Designing a minibinder against a Bacillales minor capsid protein

The target is a minor capsid protein from Bacillales, or possibly one domain of it. The site comprises its N-terminal segment, a short helix, and nearby strands and loops.

Target sequence: MSRLKPIPKKLLIHTVKYEEYLGSSRNGDIYADEITVNHVLIHPSFQVKRTIMGDDRQIKAVIFIDHKHSKPFAEMKPKSKVHFKGKDWIVNACAPIYAFSTTPHHYEVELI

The starting design is a helical minibinder of 74 residues: NELEELILELGANYYDPKLASRLTEALMEIIREGRDLTKKEVRYIFKMAAIRLEYDPDMTLEEIKKEMLSLVPN

In silico complex, binder last:
Amino acid sequence: MSRLKPIPKKLLIHTVKYEEYLGSSRNGDIYADEITVNHVLIHPSFQVKRTIMGDDRQIKAVIFIDHKHSKPFAEMKPKSKVHFKGKDWIVNACAPIYAFSTTPHHYEVELI
Amino acid sequence: NELEELILELGANYYDPKLASRLTEALMEIIREGRDLTKKEVRYIFKMAAIRLEYDPDMTLEEIKKEMLSLVPN
């Protein structure tokens, strides 16, 4: 059905930790328990956008999460935390990329 | 033609002009050899092949073309 083959696994060389933003409480922001997302691709970005922080910032990197090879295959929510190689990042946006299916072929996740 | 214009645009917008030239050449050859691709496929191919070439800059033109074709059905 999809005219796009999965992102080649040989490119999906990265593993990240992810804490989903669940909302806020009187004691601060609430995050889900940390999960590991395997077989993703983190690629640097030089794009500048108005971000969820309310200012213009460079999108530092994009995570590609592939429907076939990434585990788990799920979107990442804005304001969530991503940890990779000793750095913490904030999810700015998550774009589902569709081929010819009602389910996404992959996600492109912006990190700030 | 419309796809060739898109390929040139993608190359012009790519930050590394040496890699862009190699990607453009490879994808142009695929189109001119008669492969029927959509604009969505061309954008995906360029993006994924560019990342692959960044990791493996010594690929030959034929290797780049093979990588590009592996991203879509025959």
């Amino acid at each position: 059905m999809s005219r796009l083959k999965p992102i080649p696994k040989k490119l999906l060389i990265h593993t990240v930790k992810y804490e989903e933003y669940l909302g806020s409480s009187r004691n601060g922001d609430i995050y889900a328990d940390e999960i590991t997302v395997n077989h993703v691709l983190i690629h640097p970005s030089f794009q500048v956008k108005r971000t969820i922080m309310g200012d213009d910032r460079q999108i530092k990197a994009v995570i590609f999460i592939d429907h076939k090879h990434s585990k788990p295959f799920a979107e990442m929510k804005p304001k969530s935390k991503v940890h990779f190689k000793g750095k913490d990042w904030i999810v700015n946006a998550c774009a589902p990329i569709y081929a010819f299916s009602t389910t996404p072929h992959h996600y492109e996740v912006e990190l700030i | 033609n419309e796809l060739e214009e898109l390929i040139l645009e993608l190359g012009a917008n790519y930050y590394d002009p040496k890699l862009a030239s190699r990607l453009t050449e490879a994808l142009m050859e695929i189109i001119r050899e008669g492969r029927d691709l959509t604009k969505k496929e061309v954008r995906y191919i360029f993006k994924m092949a560019a990342i692959r070439l960044e990791y493996d800059p010594d690929m030959t033109l034929e290797e780049i073309k093979k990588e590009m074709l592996s991203l879509v059905p025959n």

All structures and binding effects here are computed, not observed. Each design is compared with the best so far, called the reference. Substitutions are always in the binder, and target residues are labelled as such.

1. S70G/L71A changes helix 4, where S70 grazes target K5, and L71 rests on target P8 and shares a backbone hydrogen bond with K5. Should the binder carry both, its predicted affinity falls sharply. No reliable pose emerges. Alanine may be too small to cover the proline, and glycine may loosen the helix.

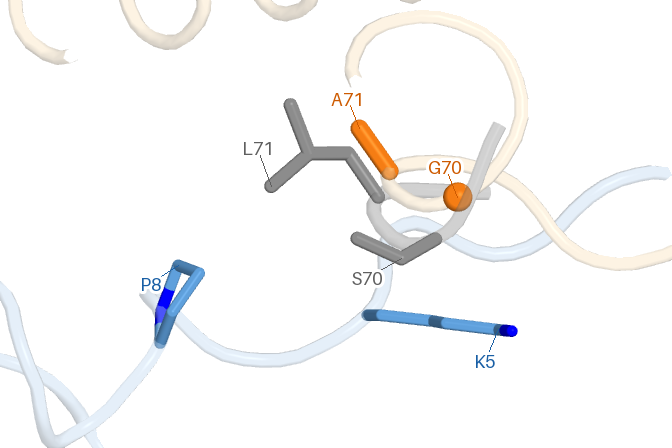
L71A and S70G near target K5 and P8, with old side chains gray, new ones orange and target residues blue. In every panel, a dashed line is a polar contact in that particular model; only those that persist from model to model count as bonds in the text.

2. I51F/R52K/E54Q alters helix 3. I51 packs against target L41, H43 and F64, R52 lies along target K10 and L11, and E54 hydrogen-bonds to target H43. The variant probably binds far less strongly in the model. Its placement is uncertain, but a rigid phenyl ring may not fit where isoleucine does.

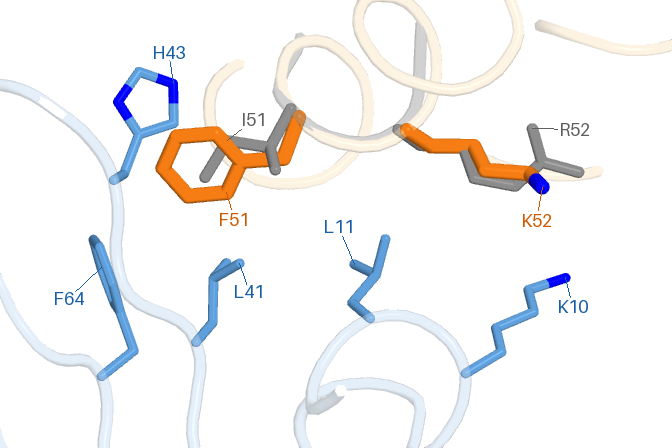
I51F and R52K with target K10, L11, L41, H43 and F64.

3. Y15R/K40Q replaces a loop tyrosine with no steady target contact and a helix 3 lysine that hydrogen-bonds to the backbone of target Y98. This variant may well bind more tightly, by prediction, and becomes the reference. R15 reaches target F46, Q40 keeps the hydrogen bond while adding contact with target L4, and E41 now touches target S2. Either substitution could supply the gain through this broader packing.

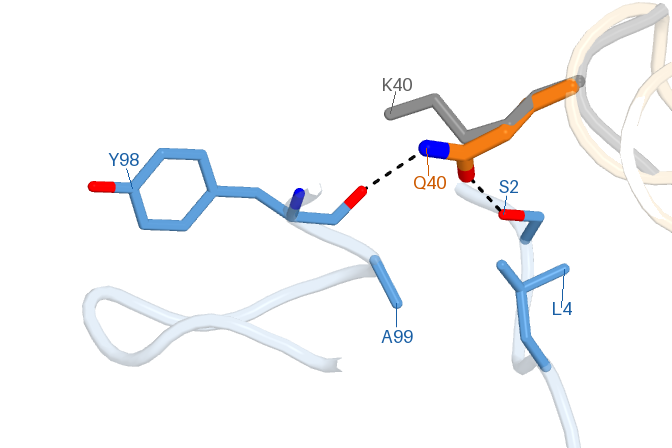
K40Q with target S2, L4, Y98 and A99.

4. In E41S/Y44D/V72Q, the original E41 touches target S2 and L4, and V72 brushes target R3 and K5. Y44 packs against target L4, I7, H105 and H106 and hydrogen-bonds to the target backbone from K5 to I7. Predicted binding trails the reference badly, with no dependable pose. A short, charged aspartate seems a poor replacement for a ring among hydrophobic neighbours.

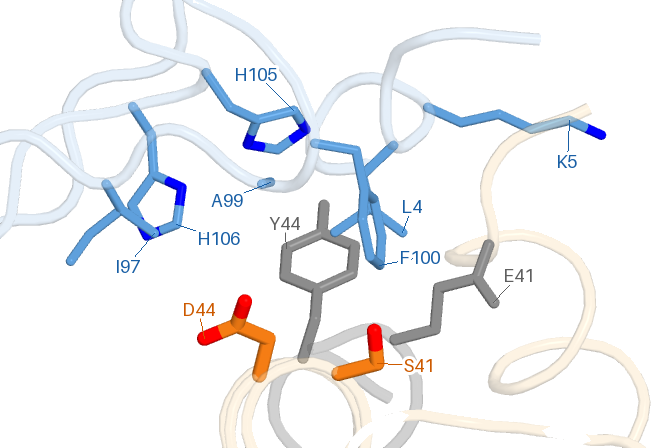
Y44D and E41S with target L4, K5, H105 and H106.

5. Y44P/R52S/E54Y changes that same tyrosine, along with R52 on target L11 and E54 at target H43. According to the prediction, the variant binds much worse. It cannot be placed with confidence. Proline lacks tyrosine's reach and hydroxyl, and may also kink helix 3.

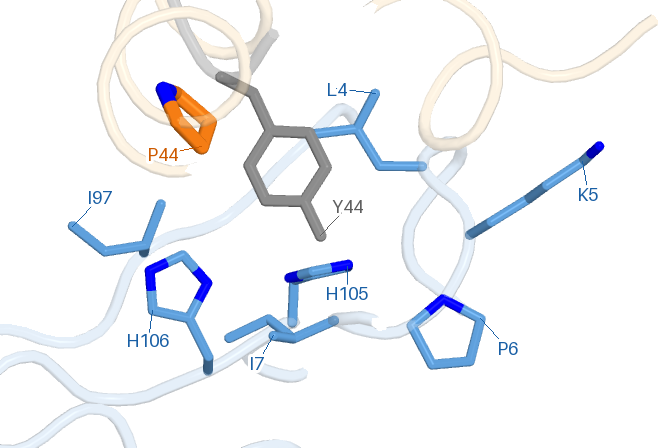
Y44P with target L4, I7, H105 and H106.

6. I51G/R52K alters the isoleucine on target L41, H43 and F64 and the arginine near target K10 and L11. Computed recognition of the target is far poorer, and no convincing complex forms. Lysine preserves the charge, so the likelier cause is glycine leaving a hydrophobic patch uncovered.

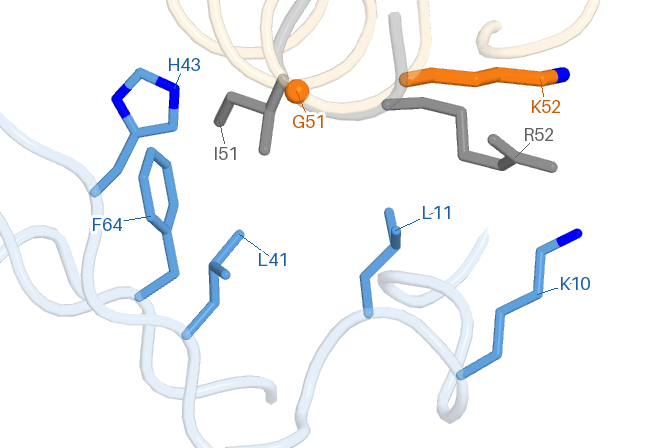
I51G and R52K with target K10, L11, L41, H43 and F64.

7. E5R/L19I/Q40D changes residues in helices 1 and 2 that have no steady target contact, plus the glutamine touching target L4 and Y98. With these substitutions, predicted affinity falls. R5 and I19 stay off the interface, while D40 only skims L4 and loses the bond to Y98. Aspartate is shorter and cannot donate a hydrogen bond to a backbone carbonyl, which may explain the loss.

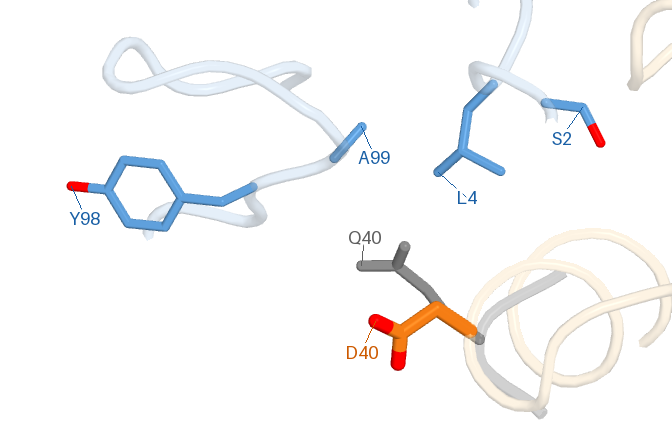
Q40D with target S2, L4, Y98 and A99.

8. Q40Y/Y44Q/L71Q replaces Q40 and Y44, which both touch target L4, and L71, which covers target P8. The variant is expected to bind far less strongly. With no trustworthy pose, we can only infer that the glutamines offer too little nonpolar surface or that Y40 crowds its neighbours.

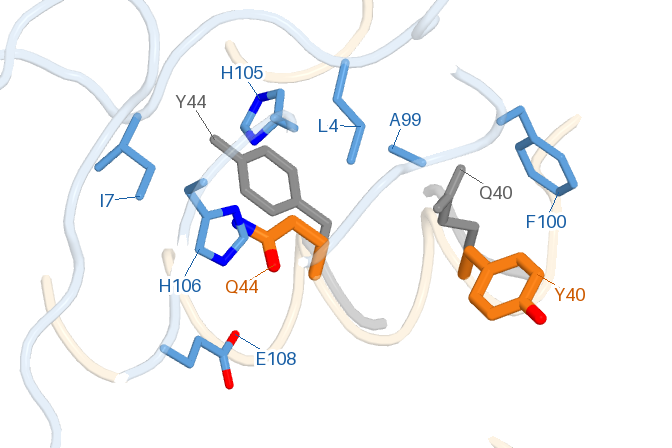
Y44Q and Q40Y with target L4, I7, H105 and H106.

9. S21A/P73D changes a helix 2 serine away from the interface and a tail proline resting on target R3. The model suggests tighter binding, and this design becomes the reference. D73 makes a backbone-to-backbone hydrogen bond with R3 and touches target K5. Removing proline frees a backbone NH, which may permit that bond, while A21, still without contacts, may steady its helix.

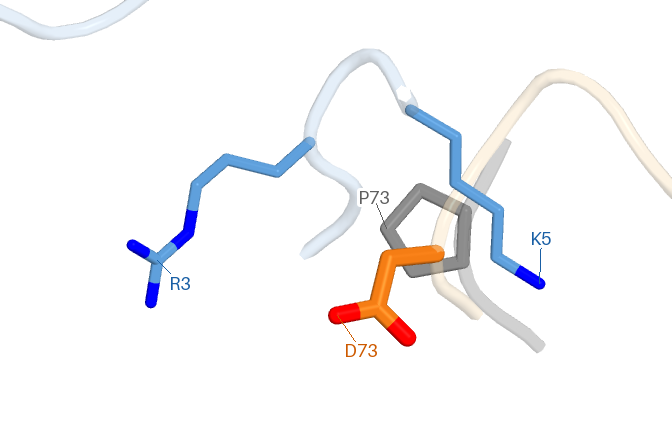
P73D with target R3 and K5.

10. Y44D/K47F/S70K replaces the tyrosine between target L4, I7, H105 and H106, and the serine grazing target K5. It also replaces K47, which lies on target F64 and forms a salt bridge with target E108. Predicted binding falls far short of the reference, and the pose is unresolved. Losing the tyrosine ring and the ion pair plausibly both matter.

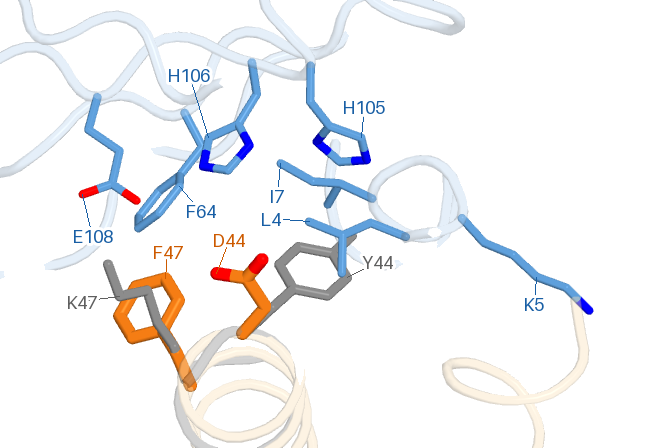
Y44D and K47F, laid onto the earlier design's pose, with target L4, I7, F64 and E108.

11. T38M/M48R/I51L changes a loop threonine without steady contacts, M48 on target I7 and F64, and I51 on target L41, H43 and F64. The prediction is for much worse binding, with no settled pose. Arginine would push a charge into a hydrophobic patch, so the milder leucine substitution cannot be judged separately.

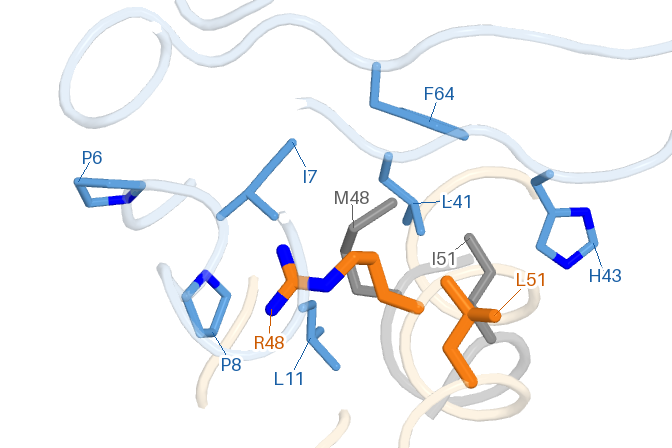
M48R and I51L with target I7, L41, H43 and F64.

12. K18E/T24A alters helix 2 residues that make no lasting contact with the target. Modelled recognition is about equal to that of the reference, which is retained. The new residues also stay clear of the target, which probably explains why even a charge reversal is tolerated.

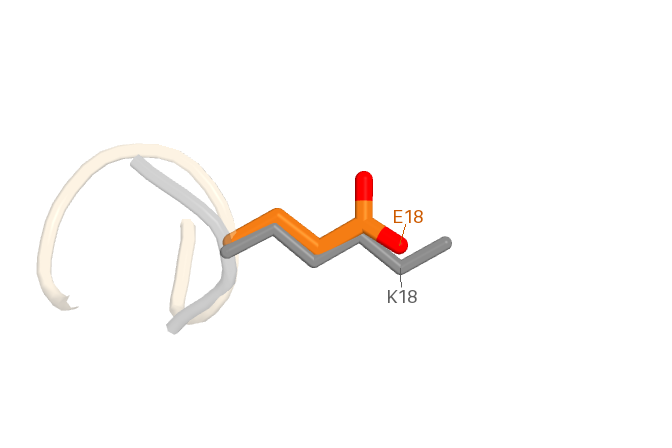
K18E, with no target residue close enough to draw.

13. E67M/L71K changes helix 4, where E67 forms a salt bridge with target K10 and L71 covers target P8. Should the binder carry this pair, its computed affinity drops steeply. K71 keeps the backbone bond to target K5, but the salt bridge and P8 packing vanish. Binder R52 also leaves target L11, and binder R35 approaches the like-charged target R3. Added positive charge likely suits this basic segment poorly.

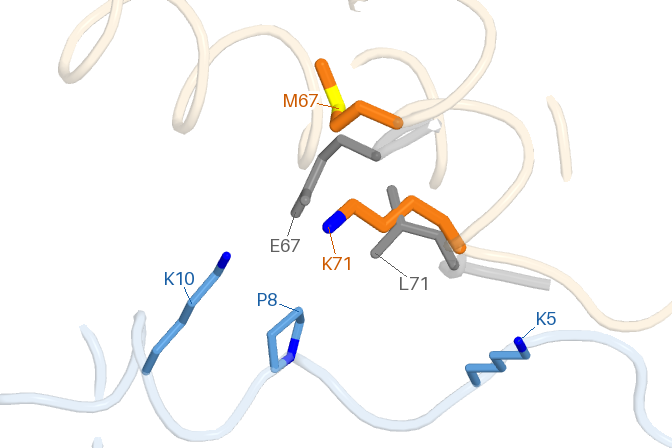
L71K and E67M with target K5, P8 and K10.

14. Y55M/D56E/D73S replaces Y55, on target L11 at the end of helix 3, the non-contacting loop residue D56, and D73 beside target R3 and K5. The variant probably binds more strongly, as modelled, and is the new reference. M55 stays on L11, which I51 now also reaches, and E56 makes no steady contact. S73 keeps the backbone bond and packs against R3, so that bond needs no acidic side chain. Flexible methionine may let the helix settle closer, though its share of the gain is unknown.

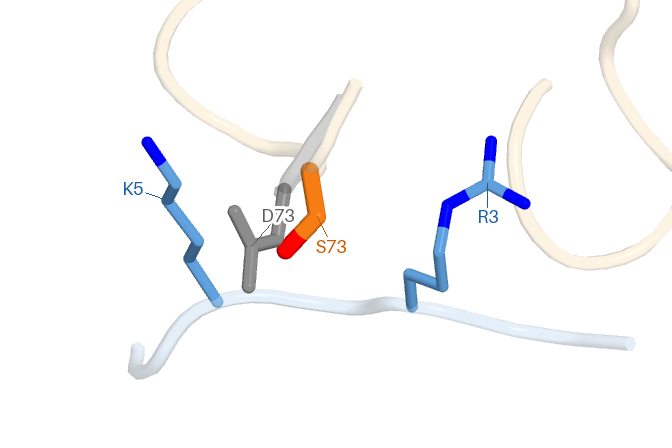
D73S with target R3 and K5.

15. M48A/E67D shortens the methionine spanning target I7, L11 and F64 and the glutamate paired with target K10. Expected binding lags far behind the reference, and no reliable pose is found. Alanine probably leaves a cavity, and aspartate may fall short of the lysine.

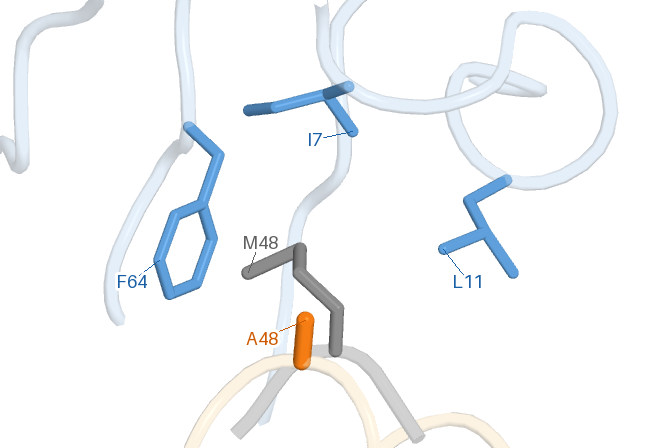
M48A with target I7, L11 and F64.

16. R15K/Y44L changes the arginine on target F46 and the tyrosine that meets target L4, I7, H105, H106 and the nearby backbone. According to the prediction, the variant binds far worse. K15 still touches F46, but L44 contacts only target L4 and I97 and makes no side-chain hydrogen bonds. S73 adds a bond to target R3, while Q40, E41 and I51 each lose contact with part of the site. Hydrophobicity alone appears insufficient at position 44.

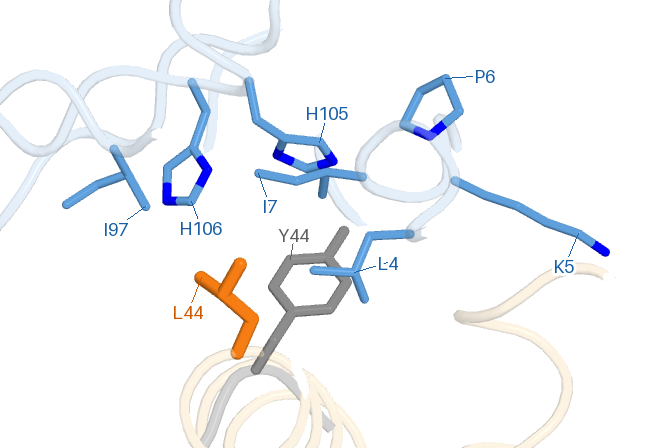
Y44L with target L4, I7, I97, H105 and H106.

17. E41D/K47L/E54D alters helix 3. E41 touches target S2 and L4 and hydrogen-bonds to the target R3 backbone, K47 meets target F64 and E108, and E54 bonds to target H43. Predicted recognition is poorer than in the reference. D41 trades its contacts for a salt bridge with R3, and binder D36 gains a hydrogen bond there. L47 packs on H43 and F64 but cannot pair with E108, D54 loses H43, and I51 slips off target L11 and F64. The new contacts apparently fail to repay these losses.

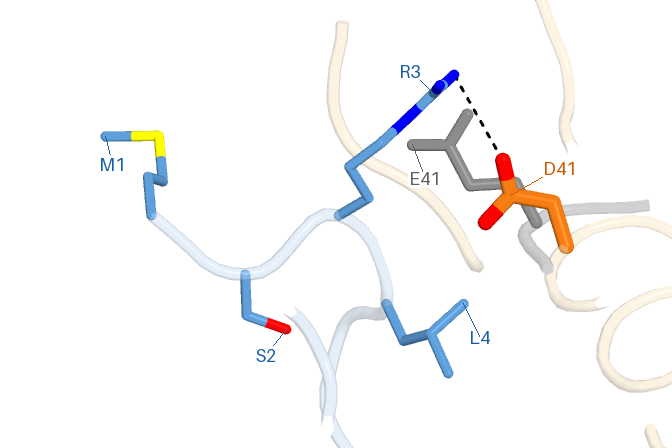
E41D with target M1, S2, R3 and L4.

The best design is design 14, which carries Y15R/S21A/K40Q/Y55M/D56E/P73S relative to the start. It has a confidently modelled interface and is predicted to bind far better than the starting design.

Final sequence: NELEELILELGANYRDPKLAARLTEALMEIIREGRDLTKQEVRYIFKMAAIRLEMEPDMTLEEIKKEMLSLVSN

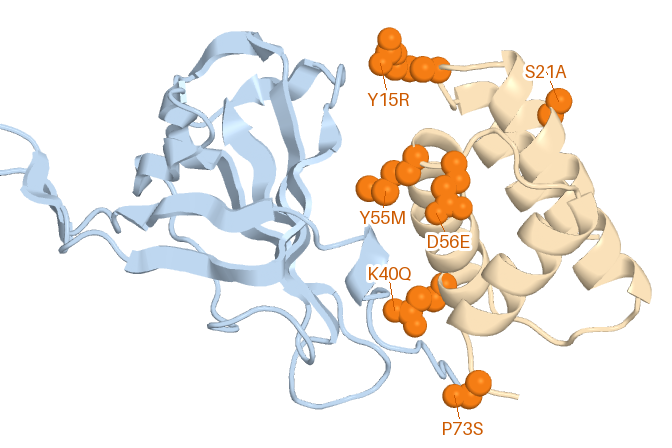
The final complex, with the target pale blue, the binder pale orange and side chains that differ from the start as orange spheres.

Because substitutions always came in groups, preferences at single positions are inferences. The predictions favor a helix 3 built around Y44, whose ring packs while its hydroxyl can bond to the target backbone. They favor nonpolar M48, I51 and M55 over the patch formed by target I7, L11, L41 and F64, and L71 over target P8.

Around this core, they favor polar side chains with reach: a hydrogen-bond donor such as Q40 for target Y98, E41 for the target's N-terminus, K47 for target E108, E54 for target H43 and E67 for target K10. R15 on target F46 and a non-proline residue at 73, bonded to the target R3 backbone, accompany predicted gains. The changes to avoid are replacing Y44, shrinking or charging the nonpolar core, and shortening the polar side chains at its rim.